Side-chain preferences of an antibody Fv against a Lactiplantibacillus DUF2922 protein

A lysine flanked by two aspartates, each about a helical turn away, marks the site considered here on the DUF2922 domain-containing protein from Lactiplantibacillus. The same helix carries several alanines, and neighbouring strands add leucines, a proline and a glutamate.

Target sequence: MKTLDLSFKTSTNKVHHLKLHYANDNLSKDVVSKAMADLAATKLFVKDGENLVAEPLAAKYVETIETPIVTAPKA

Starting antibody Fv: VH: EVQLQQSGTVLARPGASVKMSCKASGYTSTFYFMHWVKQRPGQGLEWIGTIFPDLGHISYNQKFKGKAKLTAVTSASTAYMEVSSLTNEDSAVYYCTRREYGDGKLYSYWGQGTSVTVSS VL: DVLMTQTPLSLPVSLGDQASISCRSSQSLVGLFGFNDLEWYLQKPGQSPKLLIYKASNRASGVPDRFSGSGSGTDFTLKISRVEAEDLGVYYCFQSLDRYTFGGGTKLEIK

Structure prediction before any mutation:
């Protein structure tokens, strides 16, 4: 299962990640760029005086792949 | 007090190009995006494209790919649009516009428009 | 590309009437965060457009409460409960989900 990972620079120059499950795994640059710009423009994601989404940085799909090496046999 | 100031009226000949500007003031930092919109006399609004400077991405209306070119200089808070290979169909008022939230509400800012007239 | 169909093209009214304008999109405007990415604008003669409604139903700053937006997905409506002279002009719906599209416009005018 792929997760959409949106990353932002915070107002204190740290990196904040917003992760979305159930996202379409083929979203375009147009859709994602608009969504990130809208979030930054809201200025509503503030925690302890820090804007968590001050500047859009990147969006990527993240997938964890587990490759089994050994599995105990069924009883 | 956000203002979008657009460059002045352009009279051009067919086949030429025009580059117009849109300068934002009242911001202390970057703008997140800028839309460009076309309106021919007596007609409706038509979206041309949007530039997202921070992400290095430009969304174009397919109709205007190759016709319009969007750029920005974020340190000067200025967006530019160049319209090439001008024909009579390019005679219009061109607006820049952007949106921004303040106090949980959305504000929409529009430039005054740049009038372009193409005549033979 | 998302097509926006706006009806009616012209809406003659008397002052004080209720007005209703419809906007339909060729695909759902529900965005990445679950909001409807649809806006309504008013353009008065000789002026730049002004935002009335965003996210389908939220009034922009300074917009009177006689304006209301409703709908979701692909079908959206702007209602004006009591038309005043300052409400006359051309109304546009606008999708901001994918490569932005204006509707064709609805001229609200005195009959």
């Amino acid at each position: 299962m792929k997760t959409l990972d949106l990353s932002f620079k915070t107002s204190t120059n740290k990196v904040h990640h917003l992760k979305l499950h159930y996202a379409n795994d083929n979203l375009s640059k147009d859709v994602v760029s608009k969504a990130m710009a809208d979030l930054a423009a809201t200025k509503l994601f503030v925690k302890d005086g820090e804007n968590l989404v001050a500047e859009p940085l990147a969006a990527k799909y993240v997938e964890t792949i587990e490759t089994p090496i050994v599995t105990a046999p069924k009883a | 007090e956000v203002q979008l100031q657009q460059s002045g009226t352009v009279l051009a000949r067919p086949g030429a190009s025009v580059k117009m500007s849109c300068k934002a003031s009242g911001y202390t930092s970057t703008f997140y995006f800028m839309h460009w919109v076309k309106q021919r006399p007596g007609q409706g609004l038509e979206w041309i494209g949007t530039i997202f400077p921070d992400l290095g991405h430009i969304s174009y209306n397919q109709k205007f790919k190759g016709k319009a070119k969007l750029t920005a200089v974020t340190s000067a808070s200025t967006a530019y649009m160049e319209v090439s290979s001008l024909t009579n169909e390019d005679s219009a008022v061109y607006y820049c516009t952007r949106r921004e939230y303040g106090d949980g509400k959305l504000y929409s800012y529009w430039g005054q428009g740049t009038s372009v007239t193409v005549s033979s | 590309d998302v097509l926006m169909t706006q009806t009616p093209l012209s809406l003659p009214v008397s002052l004080g009437d209720q007005a209703s304008i419809s906007c339909r999109s060729s695909q759902s405007l529900v965005g990445l965060f679950g909001f409807n990415d649809l806006e309504w604008y008013l353009q008065k003669p000789g002026q730049s457009p002004k935002l009335l409604i965003y996210k389908a139903s939220n009034r922009a700053s300074g917009v009177p409460d006689r304006f209301s937006g409703s709908g979701s997905g692909t079908d959206f409506t702007l209602k004006i409960s009591r038309v005043e002279a300052e409400d006359l002009g051309v109304y546009y719906c606008f999708q901001s989900l994918d490569r932005y599209t204006f509707g064709g416009g609805t001229k609200l005018e005195i009959k």

Heavy- and light-chain residues carry the prefixes H: and L:, and target residues have none. Numbering runs sequentially along each chain and follows no antibody scheme. All structures and all shifts in binding come from computation, not experiment. Each mutant is made from, and compared with, the best design so far, called the template.

The first mutant combines H:Ser59Thr and L:Asp98Asn. The serine hydrogen-bonds to Asp30, while the aspartate touches Val31 and lies near the like charge of Asp30. The pair ranks worse. No reliable pose emerges, so the contacts cannot show which change is responsible.

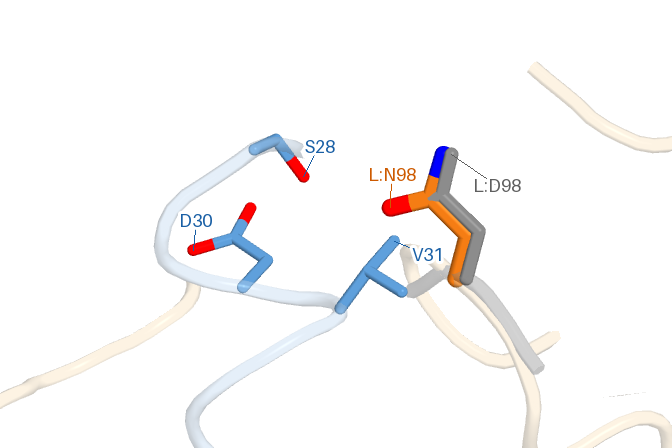
L:Asp98Asn beside Ser28, Asp30 and Val31, with the old side chain gray, the new one orange and target residues blue. Each close-up shows one of several predicted models, with close polar atoms joined by dashes; only those that persist from model to model count as bonds in the text.

H:Glu100Asp shortens a CDR-H3 side chain that forms a salt bridge with Lys43. It comes out ahead in the prediction and becomes the template. The bridge persists, H:Tyr32 gains packing on Ala37 and Ala54, and H:Leu55 reaches Met36. The shorter link may draw the heavy chain closer to the helix.

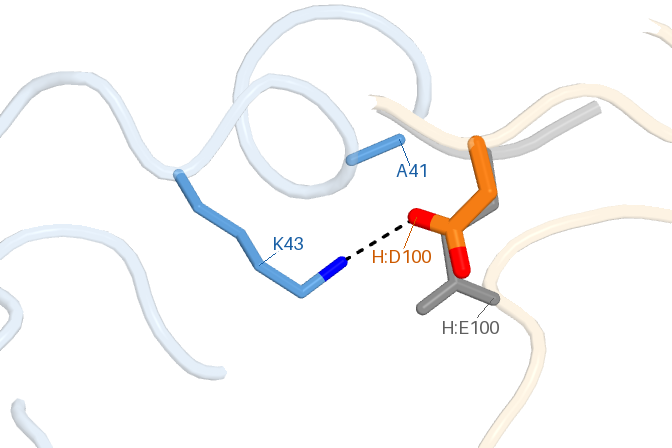
H:Glu100Asp with Ala41 and Lys43.

L:Asp37Tyr and L:Tyr100Ile replace two partners of Lys34, the aspartate that pairs with its charge and the tyrosine that rests against it. By the model, this mutant is far less likely to bind. Its placement is uncertain, and losing the salt bridge is a plausible but unproven cause.

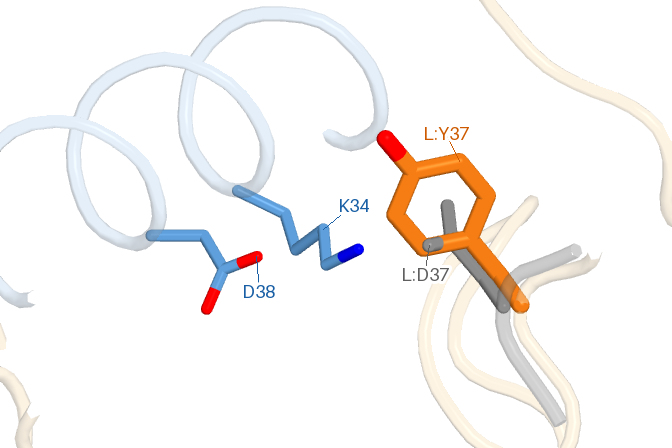
L:Asp37Tyr laid onto the template's pose, near Lys34 and Asp38.

L:Phe33Ala removes a CDR-L1 ring that lies against Leu6, Leu20, Ala35 and Leu39. The mutant comes out behind in the prediction. Alanine keeps no steady contact and is probably too small to cover this hydrophobic patch, although L:Leu32 picks up Tyr22.

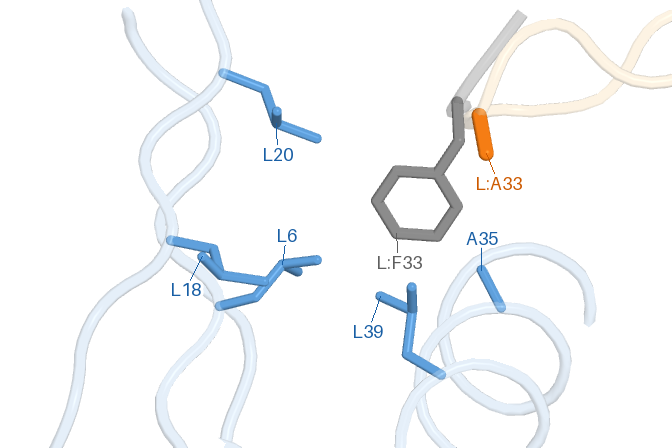
L:Phe33Ala among Leu6, Leu18, Leu20, Ala35 and Leu39.

H:Tyr32Trp enlarges a CDR-H1 residue that touches Ala37, Ala40, Ala41, Ala54 and Pro56 and hydrogen-bonds to the Ala54 backbone. It ranks worse. Tryptophan makes no lasting contact, and H:Phe31 meets Ala37 and Pro56 instead. The indole, bulkier and lacking the hydroxyl, apparently cannot sit where tyrosine does.

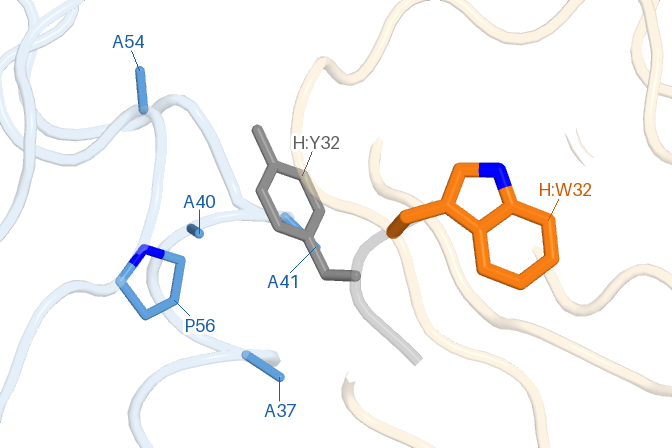
H:Tyr32Trp with Ala37, Ala40, Ala41, Ala54 and Pro56.

H:Phe31Val alters a residue with no steady contact, and the accompanying H:Asp54Asn neutralises a CDR-H2 acid lying against Glu55 and Pro56. The mutant ranks better, and both changes enter the template. The pose shifts: H:Val31 settles on Ala37, Glu55 and Pro56, H:Asn54 keeps Pro56, and H:Phe33 and H:Phe52 gain contacts as H:Tyr32 leaves the helix alanines. Relief of repulsion with Glu55 and a neater fit for valine could each contribute.

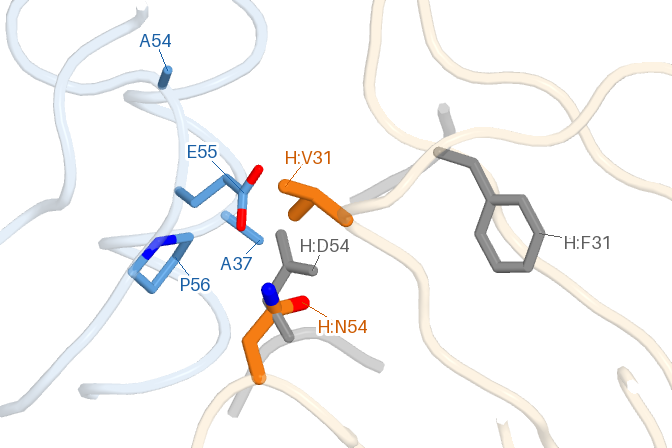
H:Asp54Asn and H:Phe31Val beside Ala37, Ala54, Glu55 and Pro56.

L:Asp37Asn and L:Asp98Leu remove two acids. The first bridges to Lys34 close to Asp38, and the second hydrogen-bonds to Ser28 and touches Val31 close to Asp30. The prediction puts this mutant far behind. It has no dependable pose, which suggests that the polar bonds of one or both acids outweigh the nearby repulsion.

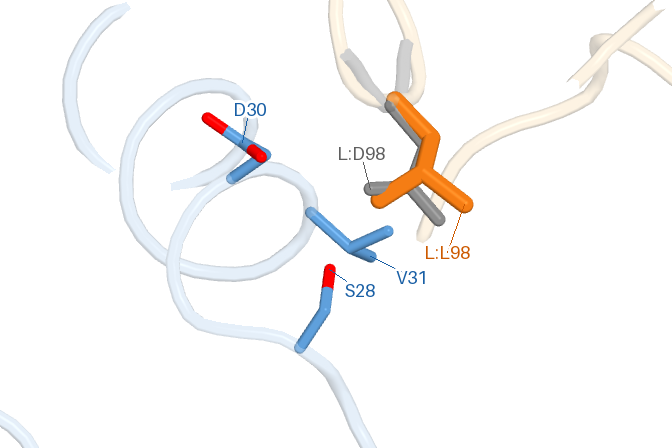
L:Asp98Leu laid onto the template's pose, near Ser28, Asp30 and Val31.

H:His57Tyr exchanges a CDR-H2 ring that contacts Lys29 and Asp30 and hydrogen-bonds to the latter. It ranks far worse. Tyrosine reproduces these contacts, but H:Phe52 loses Ala37, H:Asn54 loses Pro56 and L:Asp98 loses its bond to Ser28. The larger ring may fit only at the expense of the wider interface.

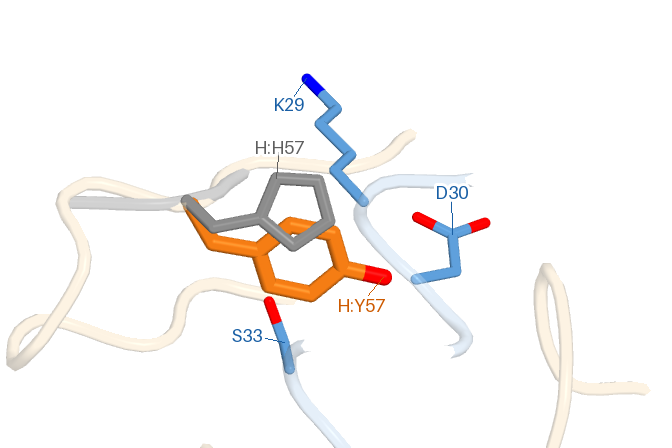
H:His57Tyr with Lys29, Asp30 and Ser33.

H:Ser59Gln lengthens another hydrogen-bond partner of Asp30. The model finds binding much less likely. Glutamine still bonds to Asp30 and also leans on it, while H:Phe52 loses Ala37. Crowding is possible, but these modest differences do not explain so large a drop.

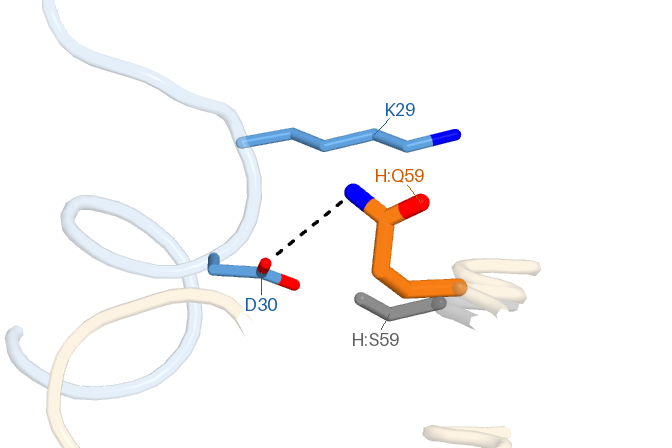
H:Ser59Gln beside Lys29 and Asp30.

H:Leu55Phe and L:Asp98Phe put rings in place of a leucine touching Ser33, Pro56 and Leu57 and the aspartate bonded to Ser28. Together they come out far behind in the prediction. H:Phe55 trades Leu57 for Met36, L:Phe98 meets Asp30 and Val31 without the hydrogen bond, and H:Phe52 and H:Asn54 lose Pro56. Either added bulk or the lost bond could be responsible.

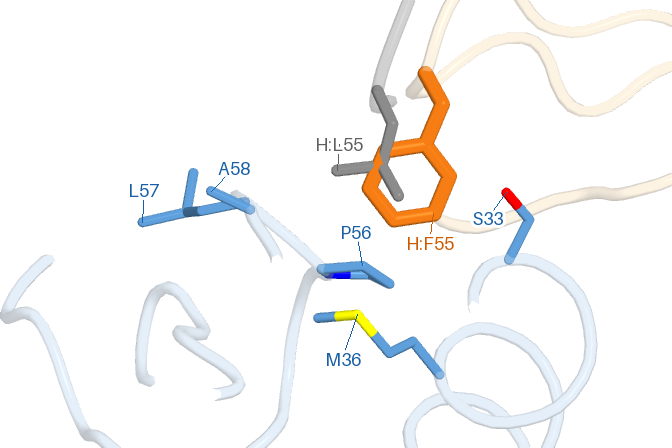
H:Leu55Phe among Ser33, Met36, Pro56, Leu57 and Ala58.

H:Phe33Tyr adds a hydroxyl to the CDR-H1 ring covering Ser33, Lys34 and Ala37. This mutant ranks worse. Tyrosine keeps Ala37 and hydrogen-bonds to Asp38 but leaves Ser33 and Lys34, and H:Tyr101 also loses Lys34. The new bond seems not to repay the lost packing.

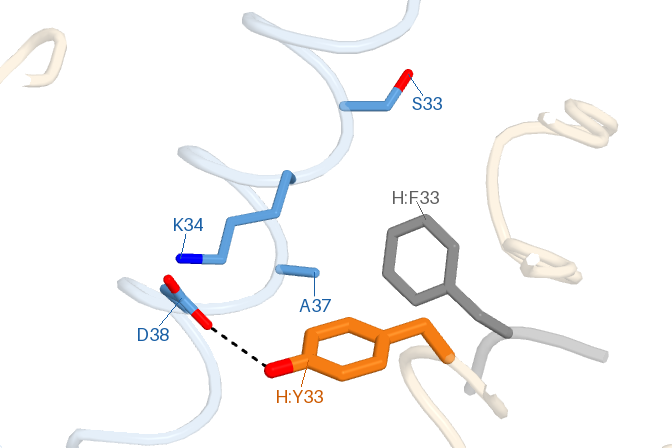
H:Phe33Tyr with Ser33, Lys34, Ala37 and Asp38.

H:Tyr107Arg and L:Tyr100Arg replace a CDR-H3 tyrosine without steady contact and a CDR-L3 tyrosine that now only grazes Asp30. The mutant is more likely to bind, by the model, and becomes the template. H:Arg107 has no steady partner, L:Arg100 merely brushes Asp30 and Lys34, and H:Gly104 loses a backbone bond to Ala41. The contacts do not explain the gain, though added positive charge may suit the site's acids.

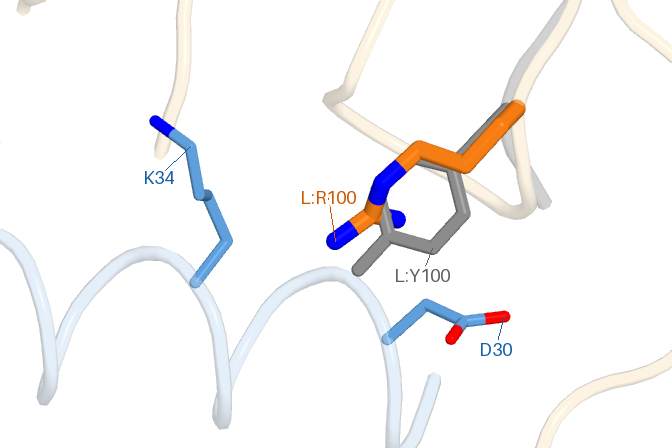
L:Tyr100Arg near Asp30 and Lys34.

H:His57Pro and H:Tyr101Ile alter the histidine bonded to Asp30 and a CDR-H3 tyrosine spanning Lys34, Ala37, Asp38 and Ala41. The combination ranks far worse and cannot be placed with confidence. Proline cannot donate the hydrogen bond, and isoleucine lacks the ring's breadth, so either change might account for the result.

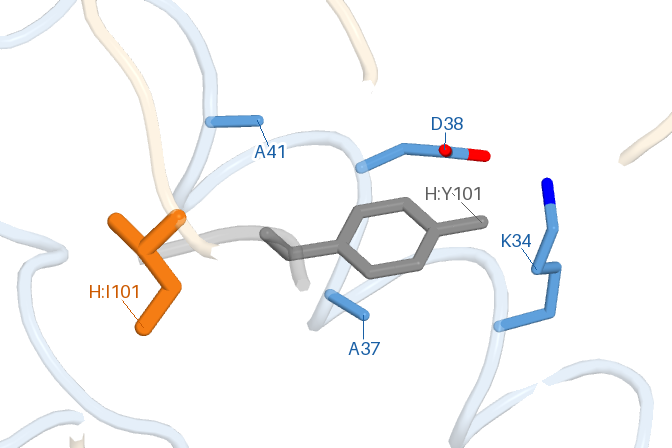
H:Tyr101Ile laid onto the template's pose, with Lys34, Ala37, Asp38 and Ala41.

H:Val31Phe restores the starting residue where valine touches Ala37, Glu55 and Pro56. The reversion falls behind in the prediction. Phenylalanine again finds no steady contact, and H:Thr30 loses a hydrogen bond to Glu55. Because H:Asn54 is retained, valine has a benefit of its own in this template, probably through its compact shape.

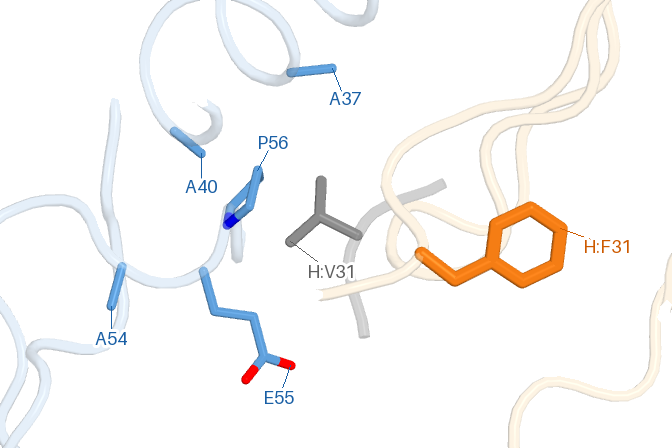
H:Val31Phe with Ala37, Ala40, Ala54, Glu55 and Pro56.

H:Phe33Ile and L:Phe35Asn remove two rings, one lying over Ser33, Lys34 and Ala37 and the other against Asp38. Binding becomes far less likely, by the model. Isoleucine scarcely reaches Ala37, asparagine holds no contact, and H:Val31 loses Ala37 and Pro56. Reduced coverage of the helix is the likely cause, though the two changes cannot be separated.

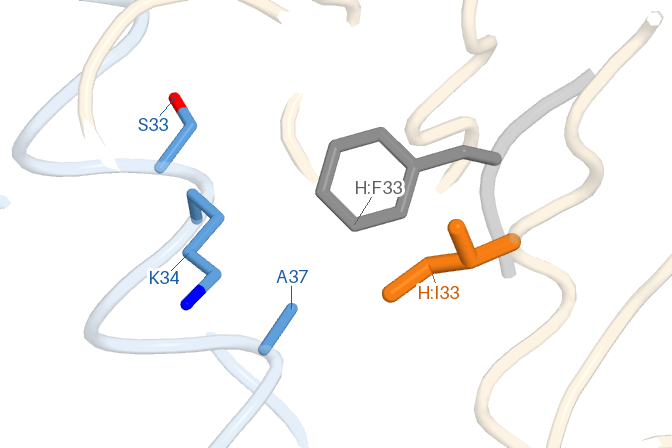
H:Phe33Ile beside Ser33, Lys34 and Ala37.

H:Val31Ser makes the residue on Ala37, Glu55 and Pro56 polar, while L:Asp37Lys reverses the charge paired with Lys34. The mutant ranks far worse. Serine loses the valine's contacts, and L:Lys37 bridges to Asp38 instead. That new pairing apparently cannot make up for the original bridge, the valine's packing, or both.

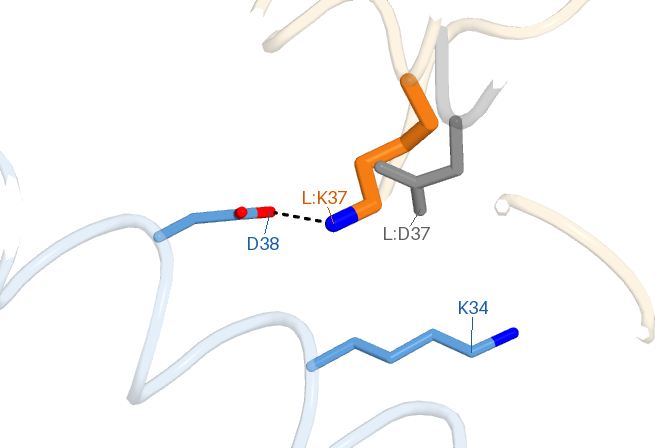
L:Asp37Lys with Lys34 and Asp38.

L:Phe33Leu puts an aliphatic side chain where the ring meets Leu6, Leu20, Ala35 and Leu39. It comes out about level in the prediction, and the template keeps phenylalanine. Leucine retains only Ala35 and Leu39, while H:Val31 gains Ala40 and L:Ser96 bonds to Lys34. Set against the alanine mutant, this suggests that partial coverage of the patch can suffice.

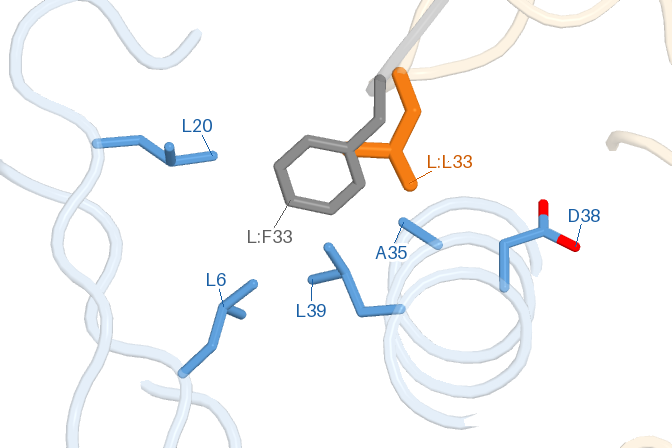
L:Phe33Leu among Leu6, Leu20, Ala35, Asp38 and Leu39.

The best design overall carries H:Phe31Val, H:Asp54Asn, H:Glu100Asp, H:Tyr107Arg and L:Tyr100Arg. It ranks far better than the start and has a confidently predicted interface, although the early salt bridge to Lys43 is no longer among its contacts.

Final sequence: VH: EVQLQQSGTVLARPGASVKMSCKASGYTSTVYFMHWVKQRPGQGLEWIGTIFPNLGHISYNQKFKGKAKLTAVTSASTAYMEVSSLTNEDSAVYYCTRRDYGDGKLRSYWGQGTSVTVSS VL: DVLMTQTPLSLPVSLGDQASISCRSSQSLVGLFGFNDLEWYLQKPGQSPKLLIYKASNRASGVPDRFSGSGSGTDFTLKISRVEAEDLGVYYCFQSLDRRTFGGGTKLEIK

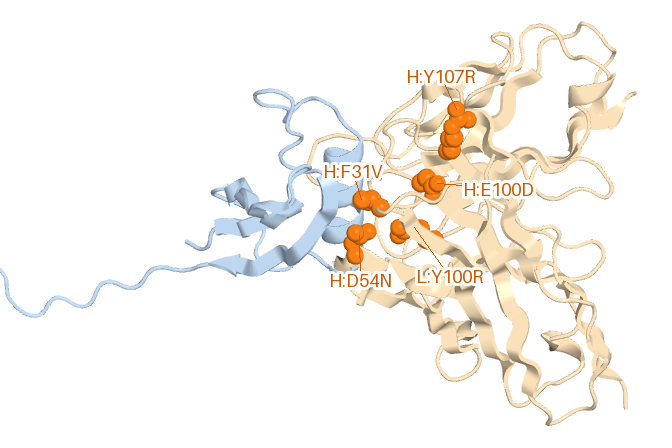
The final complex, with the target pale blue, the binder pale orange and side chains that differ from the start as orange spheres.

The predictions favor a binder that covers the helix and adjoining strands with closely sized nonpolar side chains. Compact H:Val31 suits the surface between Ala37 and Pro56, the rings of H:Phe33, H:Phe52 and H:Tyr101 cover the helix from Ser33 to Ala41, and H:Leu55 reaches Pro56 and Leu57. The patch around Ala35 and Leu39 accepts L:Phe33 or leucine, whereas alanine appears too small.

Among polar residues, the predictions favor keeping H:His57 and H:Ser59 on Asp30, and aspartate over glutamate at H:100. On the evidence of paired changes only, they also favor L:Asp37 opposite Lys34, L:Asp98 beside Ser28, neutral H:Asn54 near Glu55 and arginines at the periphery. They argue against stripping the light-chain acids merely because like charges lie nearby, and against enlarging the residues already in contact in CDR-H1 and CDR-H2, even when the larger side chain keeps or adds a hydrogen bond.